# A nanobody against a Peptacetobacter hiranonis helix-turn-helix protein

The surface this nanobody covers is mostly helical, with hydrophobic side chains set among polar ones and loops along its edges. It belongs to a DNA-binding helix-turn-helix protein from Peptacetobacter hiranonis, possibly just one domain of it. All structures and changes in binding here come from computation, not experiment.

Target sequence: MEVQILKNEKLKRLRLRNGFTQESLANKANMKPSTYVKKENGITKFTVEEAFIISQILGCRIEDIFLNTKQPNGYKKEGN

Starting nanobody: QVQLVESGGGLVQAGGSLRLSCAASGRSFSDYSFGWFRQAPGKERDIVAAIMRTRDSIYYADSVKGRFTISRDNAKNTVYLQMNSLKPEDTAVYYCNAIDPGGRNSPIKMSWGQGTQVTVSS

Here is the predicted structure of the unmutated complex.
């Protein structure tokens, strides 16, 4: 059985609407692309400061950057 | 580049109020988003409130919701933090922060003020 991490699909849609790849948004935000990819994929959490920066780049609310869905996809792991 | 100068800090009794000001200099004040951060002794700097370059989006940390109000005055190039019902745990150095979005392909730049001390006595 595979444990699924909830991906931040809202952030992905906001990023794409603004014309960013994950690499170009990471670079714009002064983050390593690998770090950004993990955070968008829900593997690690954004800090509040990172969320502030990304929300200003994307023109959205800080709350829109946080993963706010607690929806398990088949097995036990609940995200942070 | 924007330069930021905070003022309005001081010593106040618990339950009291202070208004912090962050005077910004430089072009395009209305294009910047601003935040207030604070750093208590022995703790990391943390965000308190933020106001987007559009006025439609304001953020407050849970610990200050209902007590603090962030606002901006584009005519005076100034951001404010009205702090009411102050508690001893609000004691910290308060920093103003601005985000300059820069060009689309350039990294953003964050500018920080030097900070203003707020001390809330019980």

Numbering runs sequentially along each chain, without an antibody scheme. The binder's framework and CDR2 lie against target Val48, Phe52 and Ile62, and CDR1 meets target Gln56. CDR3 stretches from target Glu49, Ile53 and Ile57 past Lys28 to the loop holding Phe20. Each mutant is made from and compared with the reference, the best design so far.

## I99V and P101Y

In CDR3, Ile99 rests against target Phe52, Ile53 and Gln56, while the backbone of Pro101 hydrogen-bonds to target Lys28. The bottom line on I99V with P101Y is that predicted binding is essentially unaffected. Val99 no longer reaches target Ile53, while Tyr101 keeps the backbone bond and adds contact with target Lys28 and Ile57. The changes may offset each other, or neither may matter much. The starting design remains the reference.

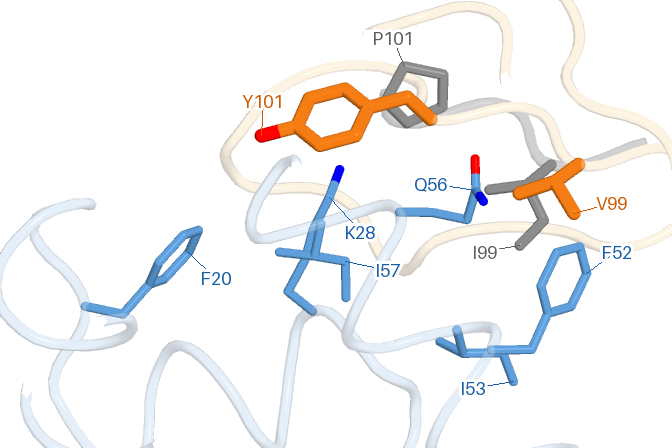
I99V and P101Y near target Lys28, Phe52, Ile53, Gln56 and Ile57, with old side chains gray, new ones orange and target residues blue. Throughout, dashed lines are the polar contacts of just the one model drawn; the text follows the consensus of the predictions, so the two can differ.

## S57R

Ser57 in CDR2 only grazes target Arg61. With S57R, the binder is predicted to hold the target about as firmly. The arginine hydrogen-bonds to the backbone of target Gly59, but an exposed bond competes with water and may earn little. The reference stands.

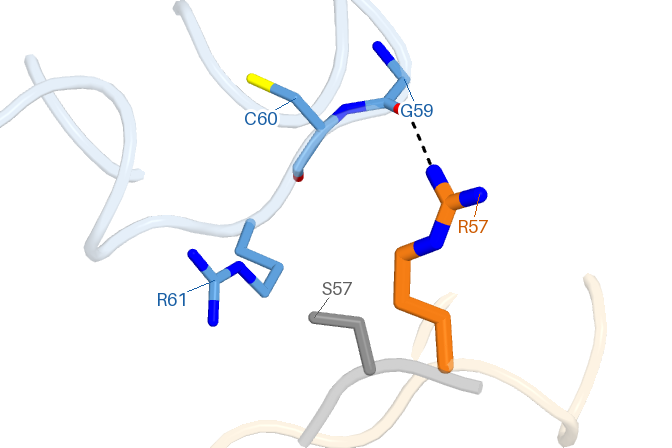
S57R beside target Gly59, Cys60 and Arg61.

## N97W

Asn97, at the base of CDR3, makes marginal contact with target Phe52. Given N97W, predicted binding drops. The mutant has no reliable placement on the target, so its contacts cannot be read. Tryptophan may simply be too large here, and Asn97 stays.

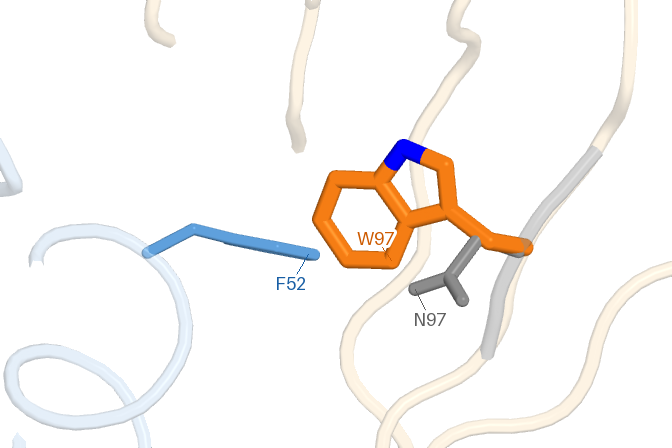
N97W near target Phe52, with the mutant laid onto the earlier design's pose.

## S33N and P107D

Ser33 in CDR1 sits against target Gln56 and hydrogen-bonds to it, while Pro107 in CDR3 skims target Asn27, Lys28 and Asn30. For this pair, predicted binding is lower. The complex is too uncertain to interpret. Disturbing the serine's bond or losing the proline's stiffness could be responsible, and neither edit is kept.

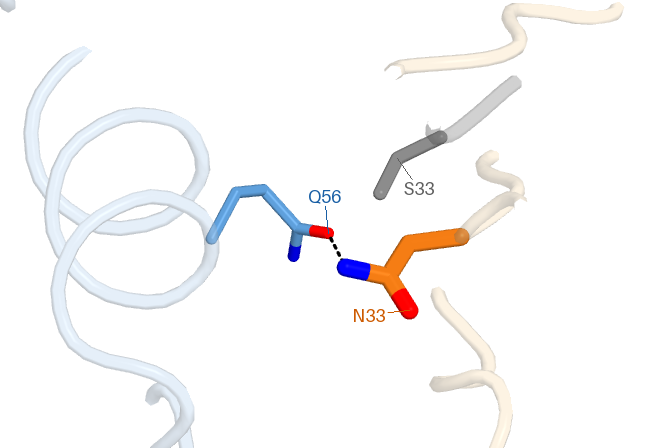
S33N beside target Gln56.

## Y59L

Tyr59 in CDR2 lies against target Ile62. With Y59L in place, predicted binding falls, and no dependable pose emerges. Leucine is hydrophobic too, so I suspect the tyrosine's broad ring or its hydroxyl matters. Tyr59 stays.

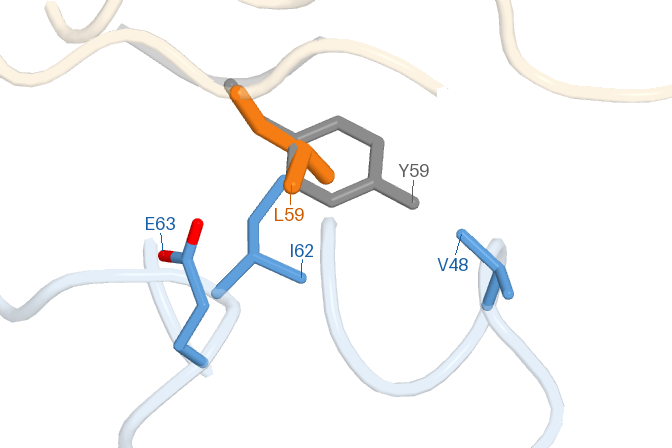
Y59L near target Val48, Ile62 and Glu63, with the mutant laid onto the earlier design's pose.

## S57R and I108V

Ser57 again starts with only a light touch on target Arg61. Ile108 in CDR3 nestles against target Ile53 and Ile57, and its backbone hydrogen-bonds to the target's Lys28 backbone and to Asn30. The net result of S57R with I108V is improved predicted binding.

Arg57 bonds to the target's Gly59 backbone as before. Val108 preserves the isoleucine's contacts and also fits against target Lys28, while framework Phe37 and Trp112 gain contact with target Glu49. Since S57R alone changed little, the gain probably comes from the valine or the combination, perhaps because a shorter side chain lets the loop settle closer. This mutant becomes the reference.

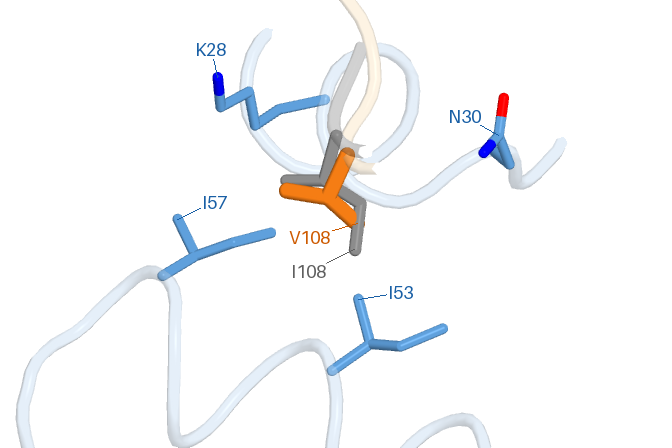
I108V among target Lys28, Asn30, Ile53 and Ile57.

## G102R and R104I

In CDR3, Gly102 brushes target Lys28 and Arg104 leans on target Phe20. With G102R and R104I, the binder is expected to hold the target about as firmly. Arg102 remains peripheral and Ile104 finds no lasting partner. Binder Pro101 trades its bond to target Lys28 for contact with Gln56. The contact with target Phe20 therefore looks dispensable in this setting, but the reference is unchanged.

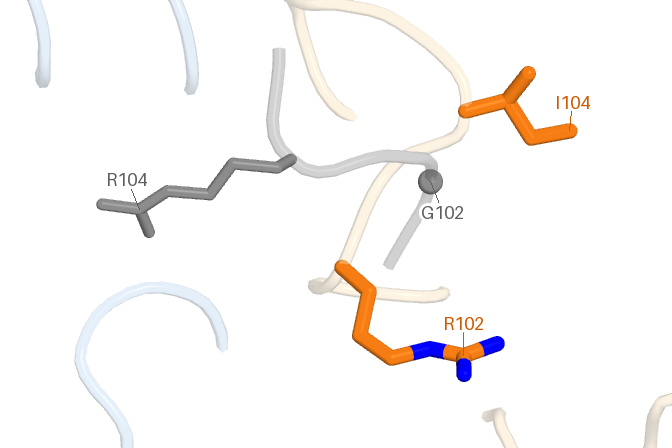
R104I and G102R, with the old binder laid onto the new pose and no target residue near enough to draw.

## R57Q and V108T

Arg57 bonds to the target's Gly59 backbone, and Val108 fits against target Lys28, Ile53 and Ile57 while its backbone bonds to Lys28 and Asn30. Given R57Q and V108T, computed binding stays level. Gln57 has no stable contact. Thr108 retains the backbone pairing with target Lys28 and the contact with Ile53, and its hydroxyl adds a bond to the Lys28 backbone. Threonine is shaped much like valine, and its new bond may offset the lost contacts. Neither edit is carried forward.

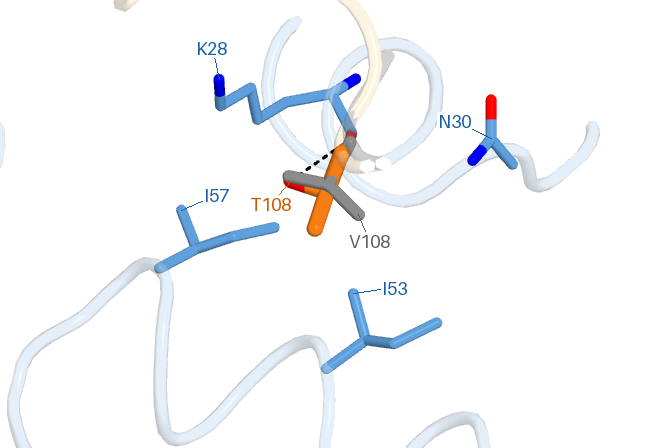
V108T among target Lys28, Asn30, Ile53 and Ile57.

## P101V

Pro101 meets target Lys28 through a backbone hydrogen bond. For P101V, predicted binding is higher. Valine keeps that bond and settles against target Gln56, while binder Arg57 gains contact with target Cys60. A compact branched side chain seems to suit this spot, and removing the proline ring may also let the loop adjust. This mutant is the new reference.

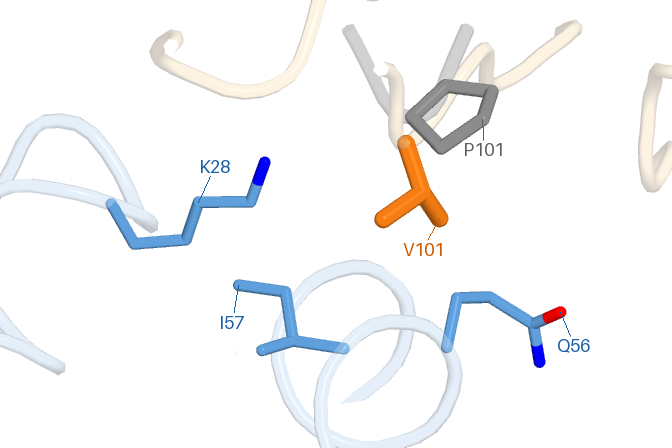
P101V near target Lys28, Gln56 and Ile57.

## I99V

Ile99 spans target Phe52, Ile53 and Gln56. With I99V alone in place, predicted binding holds steady. Valine gives up target Ile53, and binder Arg57 loses touch with target Cys60, apparently at little cost. The reference keeps Ile99.

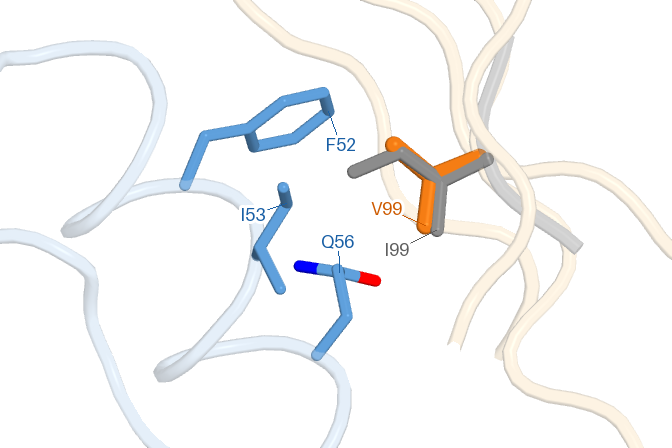
I99V against target Phe52, Ile53 and Gln56.

## M110F

Met110, late in CDR3, lies against target Ile53. The verdict on M110F is much poorer predicted binding. Phenylalanine still contacts target Ile53, so the contacts do not explain the loss. A rigid ring may fit badly where a flexible methionine can adapt. Met110 stays.

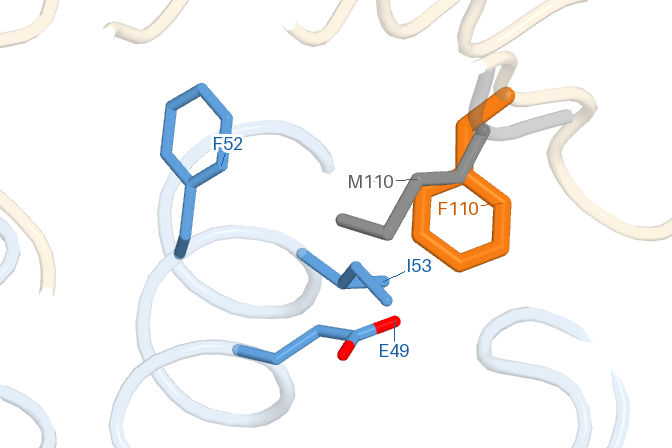
M110F near target Glu49, Phe52 and Ile53.

## M52N and G103P

Met52 in CDR2 makes only glancing contact with target Phe52, Gln56 and Ile62, and the backbone of Gly103 in CDR3 bonds to target Lys28. With M52N and G103P, the binder is predicted to hold the target more firmly.

Asn52 merely brushes target Gln56, and Pro103 preserves the backbone bond. Binder Gly102 gains its own backbone bond to target Lys28, and Arg57 moves against target Gly59. Proline may fix the loop in a shape that presents its carbonyls to the lysine, or shedding a poorly buried methionine may help. The two effects cannot be separated, and both edits enter the reference.

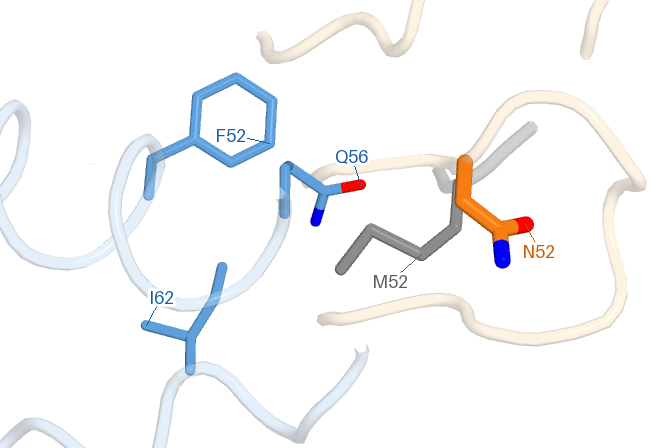
M52N near target Phe52, Gln56 and Ile62.

## F34L and G102Q

Phe34 in CDR1 scarcely reaches target Phe52, while Gly102 now bonds to target Lys28 through its backbone. Given F34L and G102Q, predicted binding drops. Leu34 stays marginal and Gln102 makes no lasting contact. The loop may now need glycine's freedom to form that bond, though position 34 usually faces a nanobody's core and could matter indirectly. Both edits are discarded.

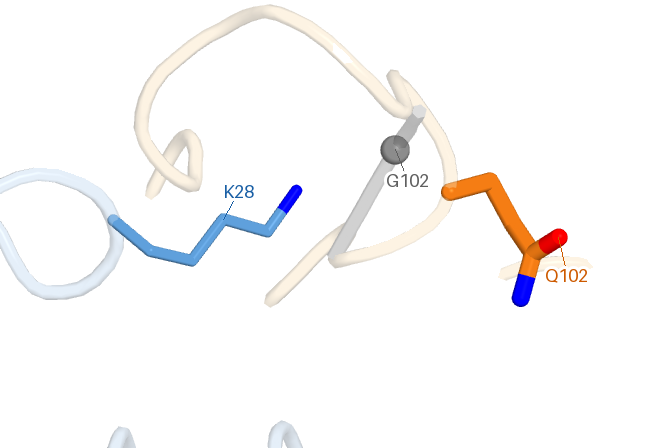
G102Q near target Lys28.

## Y59M and V101A

Tyr59 lies across target Ile62 and Glu63. Val101 touches target Gln56 and Ile57, with its backbone bonded to target Lys28. For Y59M with V101A, predicted binding is far lower. Met59 keeps target Ile62 but exchanges Glu63 for Tyr75, and Ala101 retains only the backbone bond. Either change could be costly, given the earlier results for Y59L and P101V. The reference stands.

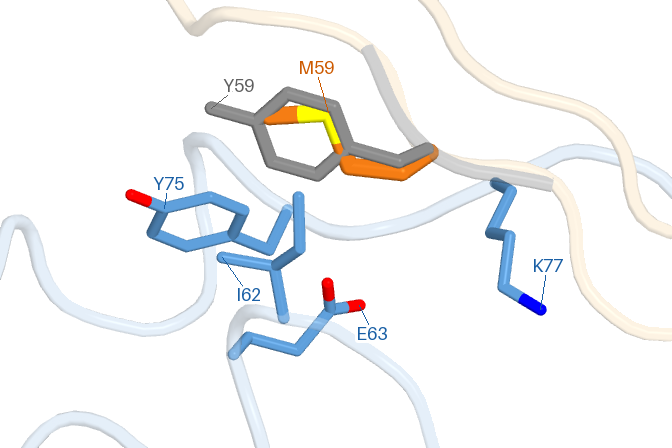
Y59M near target Ile62, Glu63, Tyr75 and Lys77, with the old binder laid onto the new pose.

## F34Y and V108L

Phe34 is at the fringe of target Phe52, and Val108 is tucked against target Lys28, Ile53 and Ile57. With F34Y and V108L in place, predicted binding falls sharply. Tyr34 remains peripheral. Leu108 keeps the backbone bonds and target Ile53, but swaps its side-chain contacts with Lys28 and Ile57 for Ala29. Unlike isoleucine, valine and threonine, leucine branches away from the backbone and may fit this niche poorly, although the new hydroxyl at 34 could share the blame. Neither edit is kept.

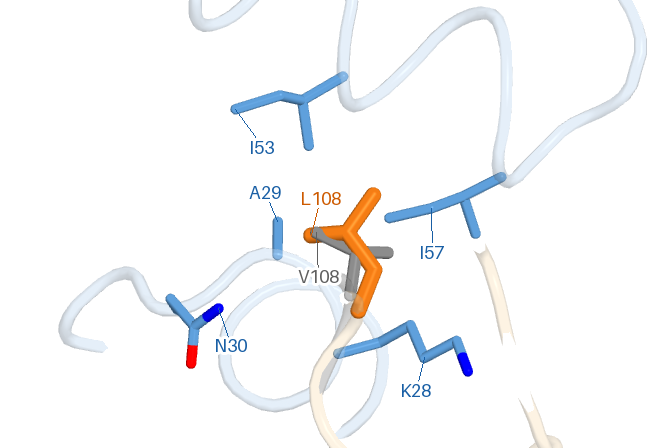
V108L among target Lys28, Ala29, Asn30, Ile53 and Ile57.

## I99V and S106T

Ile99 contacts target Phe52, Ile53 and Gln56, and the backbone of Ser106 in CDR3 bonds to target Lys28. Taken together, I99V and S106T leave predicted binding about the same. Val99 touches only target Phe52, and binder Arg57 no longer rests against target Gly59. Thr106 preserves the bond, as is reasonable for one made by the main chain. The reference is unchanged.

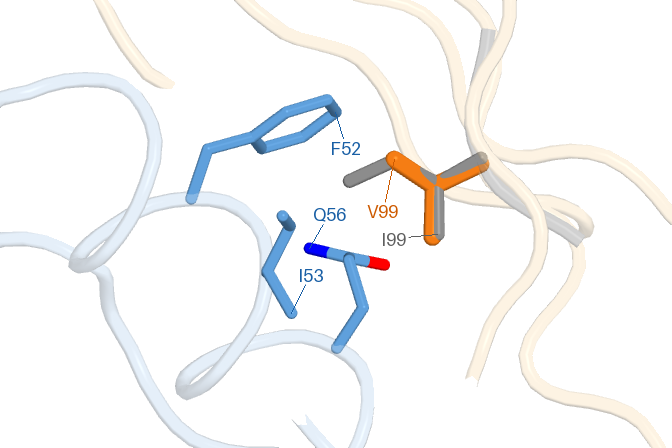
I99V near target Phe52, Ile53 and Gln56.

## S33L and F34A

Ser33 touches and hydrogen-bonds to target Gln56, while Phe34 just brushes target Phe52. With S33L and F34A, the binder is predicted to hold the target far less firmly. Leu33 still touches the glutamine but cannot make the serine's bond, and Ala34 has no consistent contact. Binder Phe37 loses target Val48, and Arg57 leaves target Gly59 to sit near the like charge of target Arg61. Such scattered changes suggest a shifted interface, whether from bulk at 33 or a cavity at 34. Both edits are dropped.

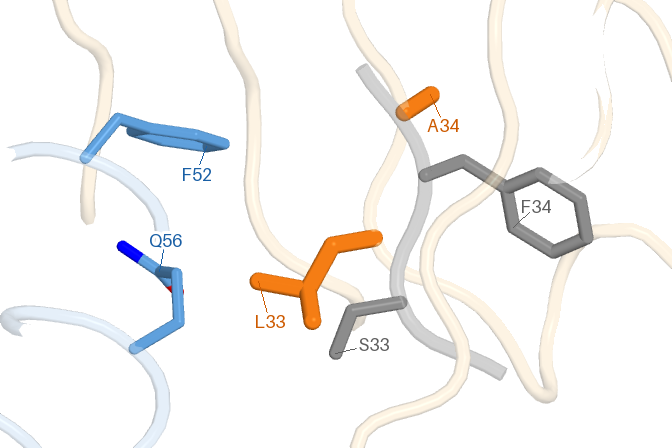
S33L and F34A near target Phe52 and Gln56.

## I99V

Ile99 still bridges target Phe52, Ile53 and Gln56. Given I99V alone on this reference, predicted binding stays level. Valine retains only target Phe52, the contact common to every version of position 99 and probably the most useful one. Ile99 stays.

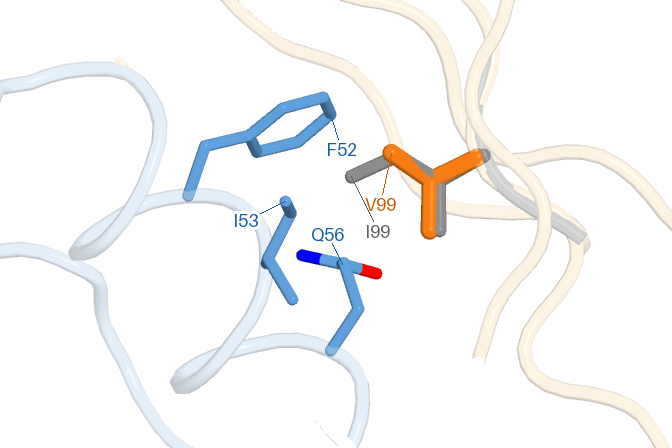
I99V beside target Phe52, Ile53 and Gln56.

## The final design

The best design carries M52N, S57R, P101V, G103P and I108V. It is predicted to bind far better than the start, with a confidently modelled interface.

Final nanobody: QVQLVESGGGLVQAGGSLRLSCAASGRSFSDYSFGWFRQAPGKERDIVAAINRTRDRIYYADSVKGRFTISRDNAKNTVYLQMNSLKPEDTAVYYCNAIDVGPRNSPVKMSWGQGTQVTVSS

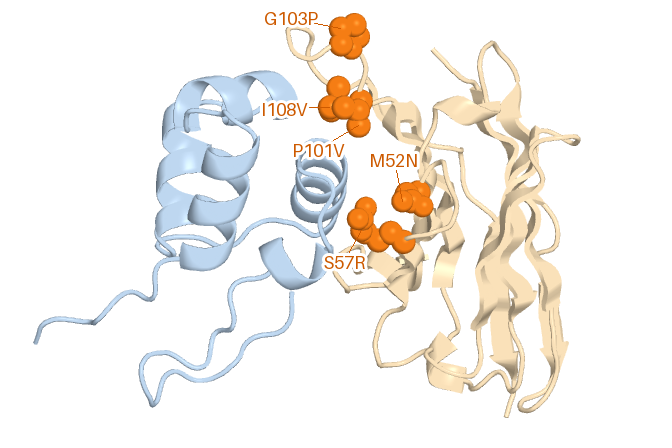
The whole final complex, with the target pale blue, the binder pale orange and side chains that differ from the start as orange spheres.

## What this target wants from a binder

The predictions favor hydrophobic cover for target Val48, Phe52, Ile53 and Ile57. Binder Phe37, Ile47 and Ala50 surround Phe52, joined by isoleucine or valine at 99. CDR3 does best with compact, beta-branched residues at 101 and 108, and with methionine at 110.

Target Lys28 is the polar hub, bonding to the binder's backbone at 101, 102, 103, 106 and 108. Loop shape seems to count most here, with Gly102 and Pro103 in the favored arrangement. Elsewhere the models favor a small polar serine at 33 for target Gln56 and tyrosine at 59 for target Ile62 and Glu63. Framework Arg45 forms a salt bridge with target Glu49, though its contribution is untested. The edge contacts of binder Arg57 and Arg104 appear more negotiable.

The predictions argue against tryptophan at 97, phenylalanine at 110 and leucine at 59. They also caution against replacing Ser33, Phe34 or Tyr59, and against alanine at 101, leucine at 108 or glutamine beside Pro103 at 102, although most of that evidence comes from paired edits.